The starting design is an 86-residue minibinder with three helices, set against a DUF2505 domain-containing protein from Actinomycetota.

Target sequence: MATRFSHSARIDAHLETVFASYGDEAFWHDRLAAIGTPDDSLDEFVTTGDSTTVTVTQHIPDEDIPDVARKVLPGRLIIVRTSTYAGFDGNRFTTSARAEAAGGLGIIDGGSESLSEGAAVVESASGQVKVSVPLLGGKLEKLVVSHLTRFFNAETEHLNRWTAEL

Starting binder sequence: SYNPFYNLYVLIALSVVFAIARKIRRAARRSRGSRRRRRRLRRYRRRILREALREMRQILRTRPLSPEEREFAEDMIEAVERELAQ

Folding the sequences together gives this model.
Amino acid sequence: MATRFSHSARIDAHLETVFASYGDEAFWHDRLAAIGTPDDSLDEFVTTGDSTTVTVTQHIPDEDIPDVARKVLPGRLIIVRTSTYAGFDGNRFTTSARAEAAGGLGIIDGGSESLSEGAAVVESASGQVKVSVPLLGGKLEKLVVSHLTRFFNAETEHLNRWTAEL
Amino acid sequence: SYNPFYNLYVLIALSVVFAIARKIRRAARRSRGSRRRRRRLRRYRRRILREALREMRQILRTRPLSPEEREFAEDMIEAVERELAQ
């Protein structure tokens, strides 16, 4: 079972600047420092100038994990996220992304289109959350979706700060 | 210090414990090994489910939960209770 989501965001910067930010390795290090934990890592950053692929590993902080979960789990709870930014033509670009949690417990697949609107960018994202836990999967999917707006807003807020400081 | 995703992370972690407990039950049923090993697996499974249940109830008592978080926690408590009855 999978649960769909959609999200829209506004970035107060020109489209070329936003696309260039995603193609800048310093941006990704800055985002991890601002939003992530010390154990999070930038595993892959590859760019041709026309296309950028980024892989990040994020950790659930140990202090947020109940004792029973720490005792039972073979390792830390991680999320591996790969994103590709491409298709820039002066008026738009696209993103595709996949996040995989806990060795296949959950997958978030999605994409977005970013369009120039005056001196700003509107990003329109959509995708789905699929959780492979019997009996609870659909409910956990909905719970994750209910938090995605907050997560995406934090990333948008950081991007707006990054571009404003250029 | 403030983690706006704390409730989500706890609920995800406890969901993984629940999934593992169900895998242990299936493994104990499929085991052709000793009766002692099967009994140990069943005792361990029941212990982690009871601990998960306590943690879930604690979050309901002590945390400001969104409607979605509260609904999930309540549904998960029911699921854990059903699993313990087995």
């Amino acid at each position: 079972m999978a649960t769909r989501f959609s999200h829209s965001a506004r970035i107060d910067a020109h489209l070329e600047t936003v696309f260039a930010s995603y193609g800048d390795e310093a941006f990704w290090h800055d985002r991890l420092a601002a939003i992530g934990t010390p154990d999070d890592s930038l595993d892959e950053f590859v760019t041709t100038g026309d296309s950028t692929t980024v892989t990040v590993t994020q950790h659930i902080p140990d202090e947020d994990i109940p004792d029973v979960a720490r005792k039972v789990l073979p390792g830390r709870l991680i999320i591996v996220r790969t994103s590709t930014y491409a298709g820039f033509d002066g008026n738009r670009f696209t993103t595709s992304a996949r996040a995989e949690a806990a060795g296949g417990l959950g997958i978030i697949d999605g994409g977005s289109e970013s369009l120039s609107e005056g001196a700003a960018v509107v990003e329109s994202a959509s995708g789905q959350v699929k959780v492979s836990v019997p009996l609870l999967g659909g409910k956990l999917e909905k719970l994750v979706v209910s938090h995605l707006t907050r997560f995406f807003n934090a990333e948008t807020e950081h991007l707006n700060r990054w571009t404003a400081e250029l | 210090s403030y983690n706006p995703f704390y409730n989500l992370y706890v609920l995800i972690a406890l969901s993984v414990v629940f999934a593992i407990a169900r895998k242990i039950r299936r493994a104990a049923r499929r085991s052709r090994g000793s009766r002692r090993r099967r009994r140990r697996l069943r005792r361990y499974r029941r212990r982690i489910l009871r601990e998960a249940l306590r943690e879930m109830r604690q979050i309901l008592r002590t945390r400001p939960l969104s409607p979605e978080e509260r609904e999930f926690a309540e549904d998960m408590i029911e699921a854990v209770e059903r699993e313990l009855a087995q």

All structures and binding outcomes here are computational estimates, and none has been measured.

The binder's first helix lies between two largely nonpolar stretches of the target, one running from I60 to L73 and the other from V133 to F151. Its second helix meets target P66, V68, K71 and V72, and its third covers target L136, K139, L140 and L143. The binder's N-terminal loop makes hydrogen bonds to target D64 and R150.

## Candidate 1: F5→I and I12→L

F5, in the binder's N-terminal loop, rests against target H147, R150 and F151, while I12, in the first helix, only grazes target L140. With both swaps, the model rates the design less likely to bind, and neither is kept. L12 sits more fully on L140, but I5 moves to target I79 and the loop loses its hydrogen bonds to target D64 and R150. The rearranged loop is a plausible cause, though the two effects cannot be separated.

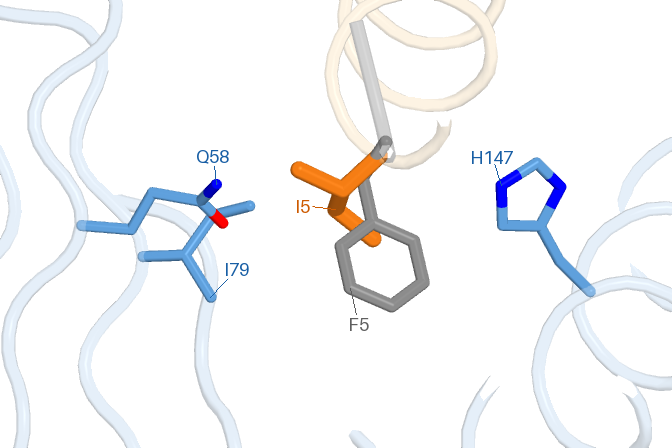
F5→I near target Q58, I79 and H147, with the old binder laid onto the new pose, the old side chain gray, the new one orange and target residues blue. The close-ups each come from a single predicted structure, whose polar contacts are dashed; the text counts only contacts that most of the models share.

## Candidate 2: F72→Y

In the binder's third helix, F72 contacts target K139, L140 and L143. Tyrosine makes binding more likely by the model, and this becomes the best design so far. Y72 keeps those neighbors and adds target L136, while binder R22 gains target P134. The hydroxyl probably extends the ring's reach without disturbing its nonpolar contacts.

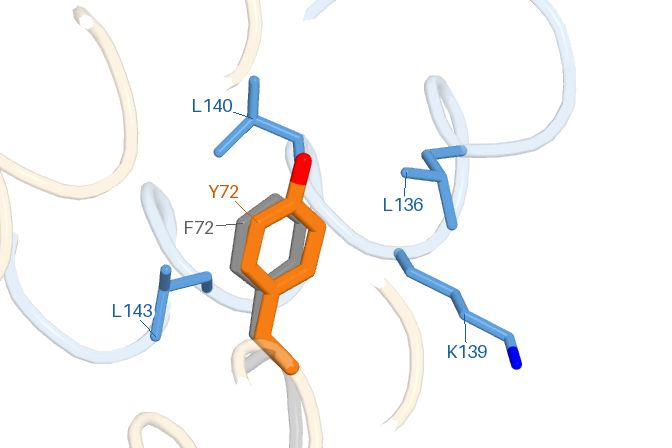
F72→Y among target L136, K139, L140 and L143.

## Candidate 3: L8→E and E55→R

Binder L8, in the first helix, sits against target L143, V144 and H147; E55, in the second, touches target P66. Predicted binding becomes far less likely, and the pair is dropped. E8 keeps H147 and forms a salt bridge with target R150 but leaves L143 and V144, whereas R55 still meets P66. Placing a charge against a nonpolar patch is the likelier cost, although R55 may contribute.

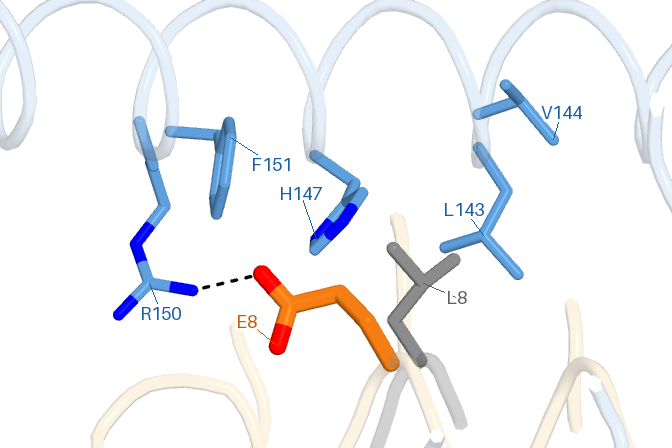
L8→E with target L143, V144, H147, R150 and F151.

## Candidate 4: L8→R and E68→D

The same leucine, on target L143, V144 and H147, changes along with third-helix E68, which touches target S146. The model finds this candidate less likely to bind, so it is set aside. Both new residues hydrogen-bond to S146, and R8 also bonds to the backbone of L143. These bonds apparently fail to make up for the lost leucine packing and for the positive charge of R8 close to target R150.

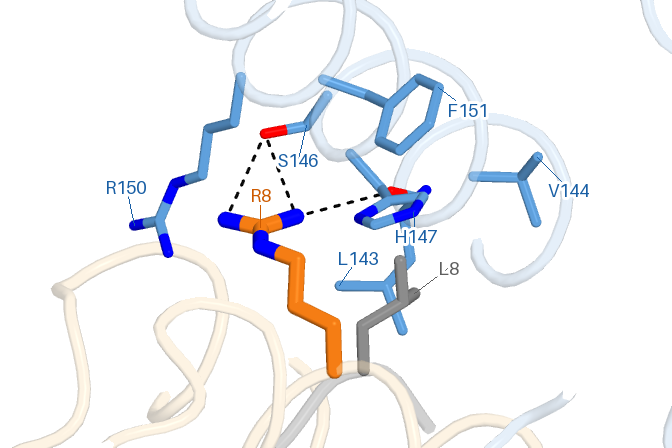
L8→R beside target L143, V144, S146, H147 and R150.

## Candidate 5: F5→Y and E68→D

Binder F5 lies on target H147, R150 and F151, and binder E68 on target S146. The modelled likelihood of binding is about the same, and neither swap is carried forward. Y5 contacts target I35 and F151, D68 contacts target L143, and the loop's hydrogen bonds to target D64 and R150 disappear. Those bonds therefore seem dispensable, and their loss alone is unlikely to explain candidate 1.

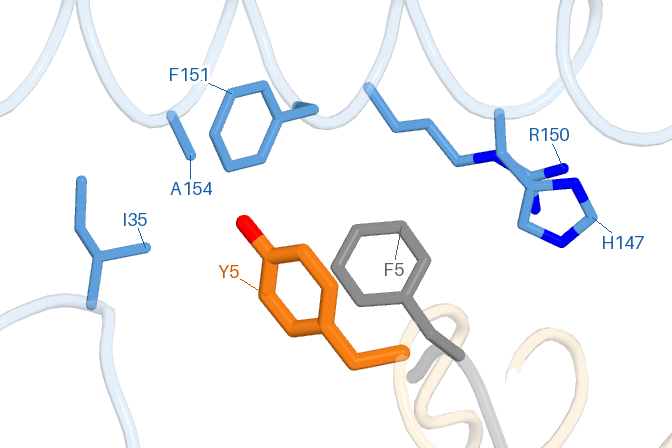
F5→Y with target I35, H147, R150, F151 and A154.

## Candidate 6: E55→F

E55 touches target P66 from the binder's second helix. The swap leaves the prediction essentially unchanged and is not adopted. F55 meets the same proline and gains no other partner, so a nonpolar ring appears to offer no advantage here.

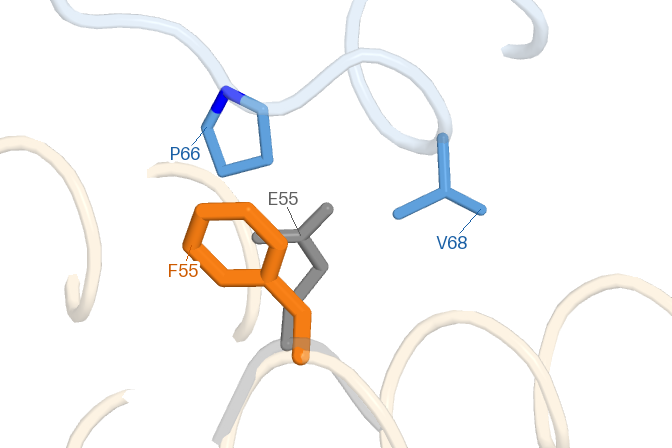
E55→F next to target P66 and V68.

## Candidate 7: F5→Y

Here binder F5, which contacts target H147, R150 and F151, changes alone. By the model, the design is about as likely to bind as before, and F5 stays. Y5 retains R150 and F151 while losing H147, which suggests that either aromatic ring can serve in this loop.

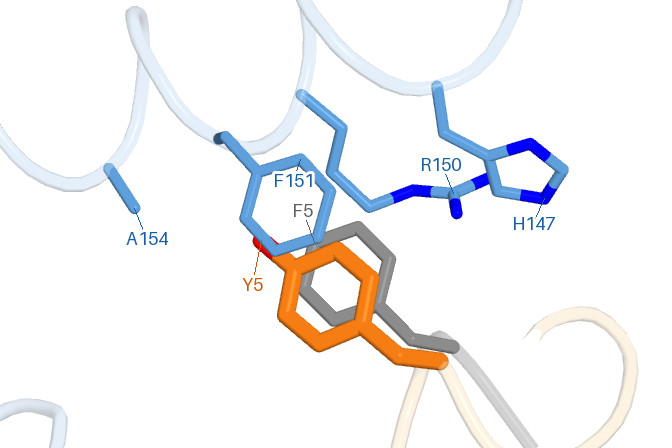
F5→Y beside target H147, R150, F151 and A154.

## Candidate 8: E51→Q

In the best design so far, second-helix E51 leans on target V68. Replacing its acid with an amide makes no clear difference to predicted binding, and the swap is left out. Q51 keeps the V68 contact. The charge seems to matter little, even though it pairs with target K71 in the starting structure.

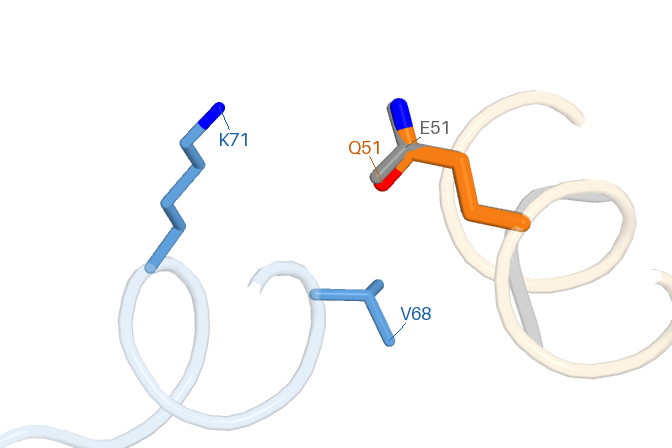
E51→Q near target V68 and K71.

## Candidate 9: V17→F

V17, in the binder's first helix, fits against target V68 and A69. With phenylalanine, the design is far less likely to bind by the model, so valine remains. F17 contacts target V68 and V72, the binder shifts its position, and its N-terminal loop loses contacts with target D64 and R150. The ring is probably too bulky for the space that valine fills.

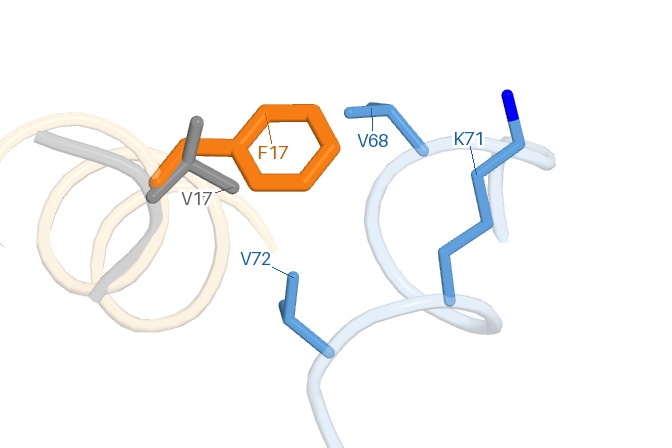
V17→F with target V68, K71 and V72, the old binder laid onto the new pose.

## Candidate 10: S15→T

First-helix S15 makes only glancing contact with target V133 and L140. The model rates the threonine version more likely to bind, and T15 joins Y72 in the best design so far. T15 settles against both residues, and binder I12 now engages L140 as well. The added methyl group likely fills a small gap on this nonpolar surface.

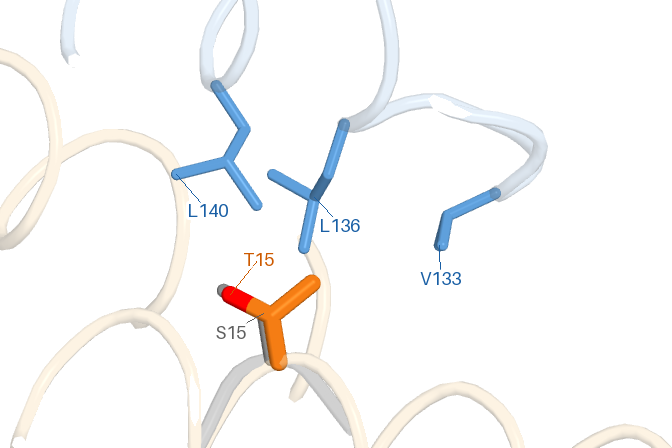
S15→T among target V133, L136 and L140.

## Candidate 11: Y44→F

Y44, in the binder's second helix, just brushes target K71 and V72. Without its hydroxyl, predicted binding is about as likely as before, and tyrosine is retained. F44 lies more closely on V72, while contacts elsewhere are both gained and lost. These small changes may cancel out.

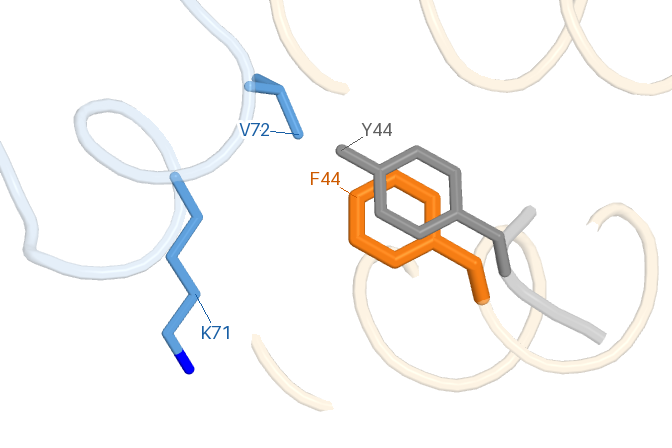
Y44→F beside target K71 and V72.

## Candidate 12: A13→M

The small A13 of the first helix faces target I65, P66, A69 and L77 but hardly reaches them. Methionine lowers the modelled likelihood of binding and is discarded. M13 contacts all of these, plus target I60 and L73, but binder F18 and A19 lose target V133, and binder P4 loses target R150. Filling this space may disturb the fit on the other side of the helix, so more local contact need not mean a better interface.

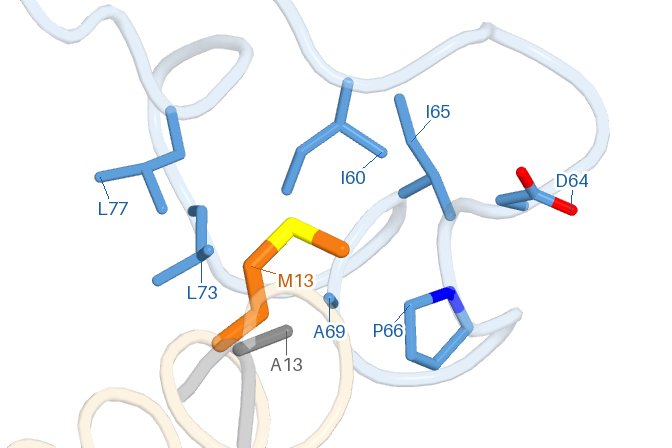
A13→M surrounded by target I60, I65, P66, A69, L73 and L77.

## Candidate 13: L8→R

Binder L8, against target L143, V144 and H147, now becomes arginine with no accompanying swap. Binding is far less likely according to the model, and leucine stays. R8 hydrogen-bonds to target S146, gives up the packing with L143 and V144, and again approaches the positive charge of target R150. Arginine alone thus accounts for the loss here, probably through poorer nonpolar contact and charge repulsion.

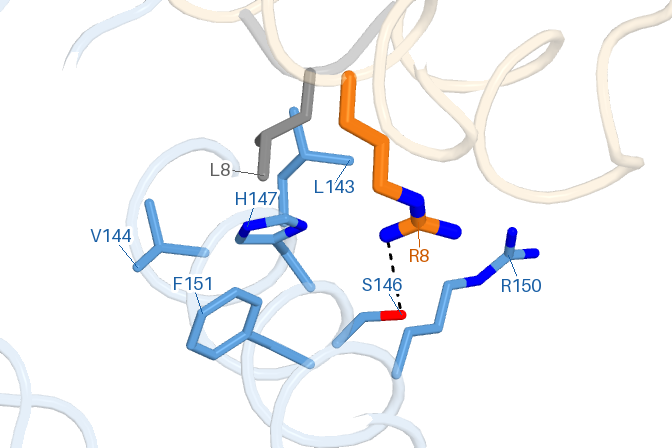
L8→R with target L143, V144, S146, H147 and R150.

## Candidate 14: Y9→N and F18→Y

Both positions are in the binder's first helix, where Y9 touches target I60 and F18 touches target V133 and L136. Together the swaps make the design more likely to bind by the model, and both enter the best design so far. N9 keeps I60 and adds contact and a hydrogen bond with target D64, while Y18 keeps the partners of F18. The new bond is a plausible reason, but neither swap is tested alone.

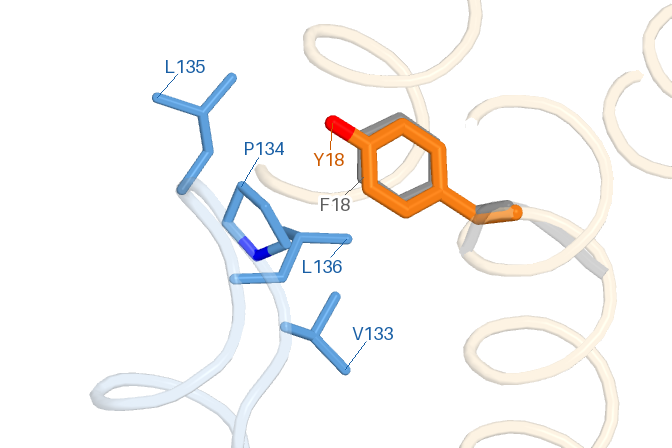
F18→Y along target V133, P134, L135 and L136.

## Candidate 15: F5→Y

In the updated binder, F5 still meets target H147, R150 and F151. The prediction holds level with tyrosine, which is not taken up. Y5 stays on R150 and F151 and hydrogen-bonds to the backbone of F151, but loses H147. The exchange appears to be roughly even.

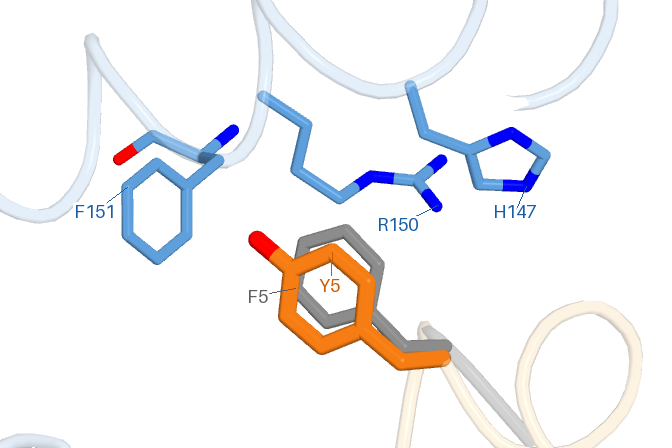
F5→Y near target H147, R150 and F151.

## Candidate 16: L8→G

This swap removes the side chain of binder L8, which at this stage contacts target L143 and H147. The resulting design is less likely to bind by the model and is dropped. G8 scarcely reaches H147, and binder E69 also loses its packing against that histidine. As glycine brings no charge, the leucine's nonpolar bulk seems valuable in itself, though glycine may also loosen the helix.

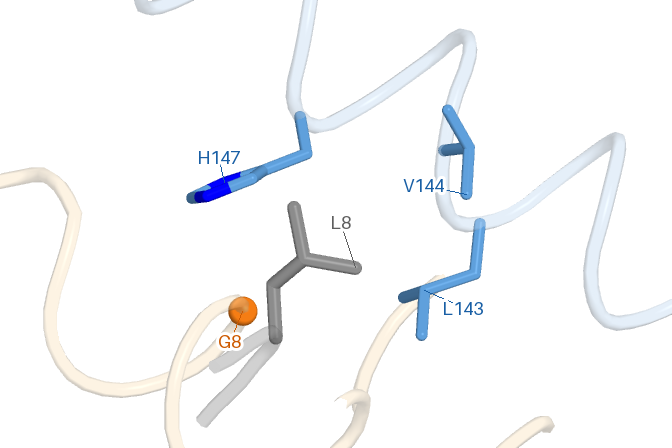
L8→G opposite target L143, V144 and H147.

## Candidate 17: F5→Y and E55→F

Binder F5 contacts target H147, R150 and F151, and binder E55 contacts target P66. The model sees little difference when both change, so the best design so far stands. Y5 keeps R150 and F151, and F55 keeps P66. Binder N3 loses its hydrogen bond to target D64 and binder V10 leaves P66, apparently at little net cost.

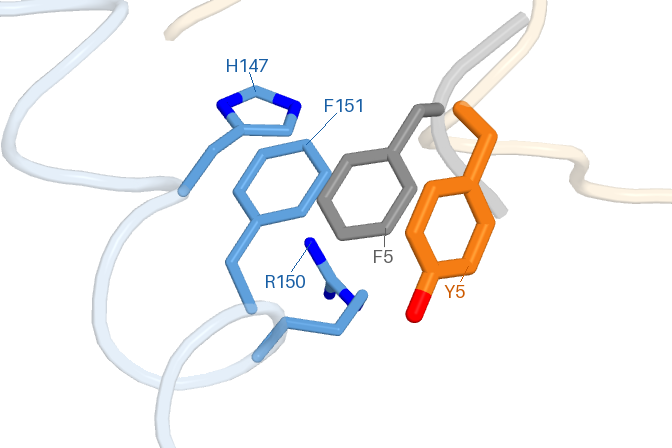
F5→Y alongside target H147, R150 and F151.

## Candidate 18: E55→F

Binder E55, still on target P66, is swapped alone. Predicted binding is about equally likely, and glutamate is retained. F55 touches P66, while binder V10 loses that proline and binder V17 loses target V68. The ring seems to redistribute contacts without improving the fit.

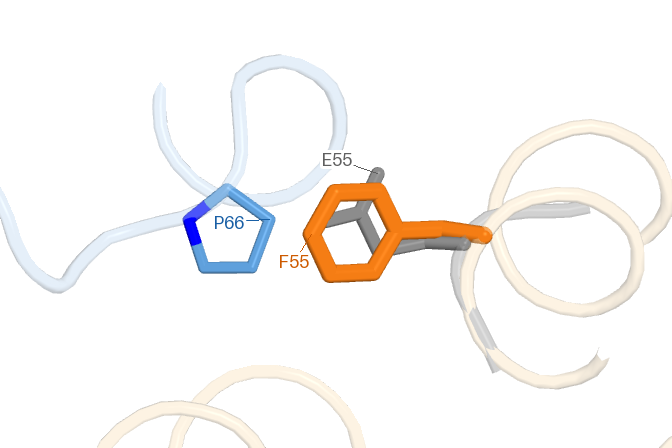
E55→F beside target P66.

## The final design

The best design overall is candidate 14, which carries Y9→N, S15→T, F18→Y and F72→Y. By the model it is far more likely to bind than the starting design, and its interface is predicted with confidence.

Final binder sequence: SYNPFYNLNVLIALTVVYAIARKIRRAARRSRGSRRRRRRLRRYRRRILREALREMRQILRTRPLSPEEREYAEDMIEAVERELAQ

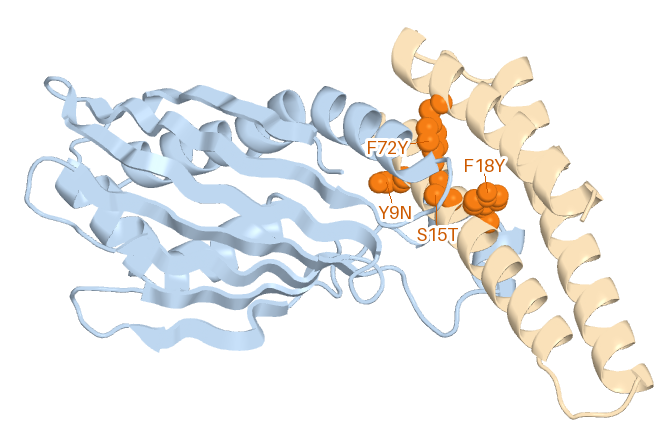
The whole final complex, with the target pale blue, the binder pale orange and the side chains that differ from the start as orange spheres.

## What this target wants from a binder

The predictions favor a closely fitted, mostly nonpolar first helix. Binder position 8 does best as leucine against target L143 and H147. Positions 13 and 17 suit the compact alanine and valine, facing the target surface around A69. Threonine is preferred to serine at 15, against target V133 and L140, and in the third helix tyrosine is preferred to phenylalanine at 72, across target L136, K139, L140 and L143. Asparagine at 9, bonded to target D64, and tyrosine at 18, on target V133 and L136, are favored as a pair.

Binder position 5 accepts either phenylalanine or tyrosine near target F151, while Y44→F, E51→Q and E55→F make little difference. The predictions argue against a charge or glycine at 8, against bulky side chains at 13 or 17, and against isoleucine at 5 combined with leucine at 12. They tend to reward small additions that preserve the existing fit, and not hydrogen bonds or salt bridges gained at the expense of the leucine's nonpolar packing at position 8.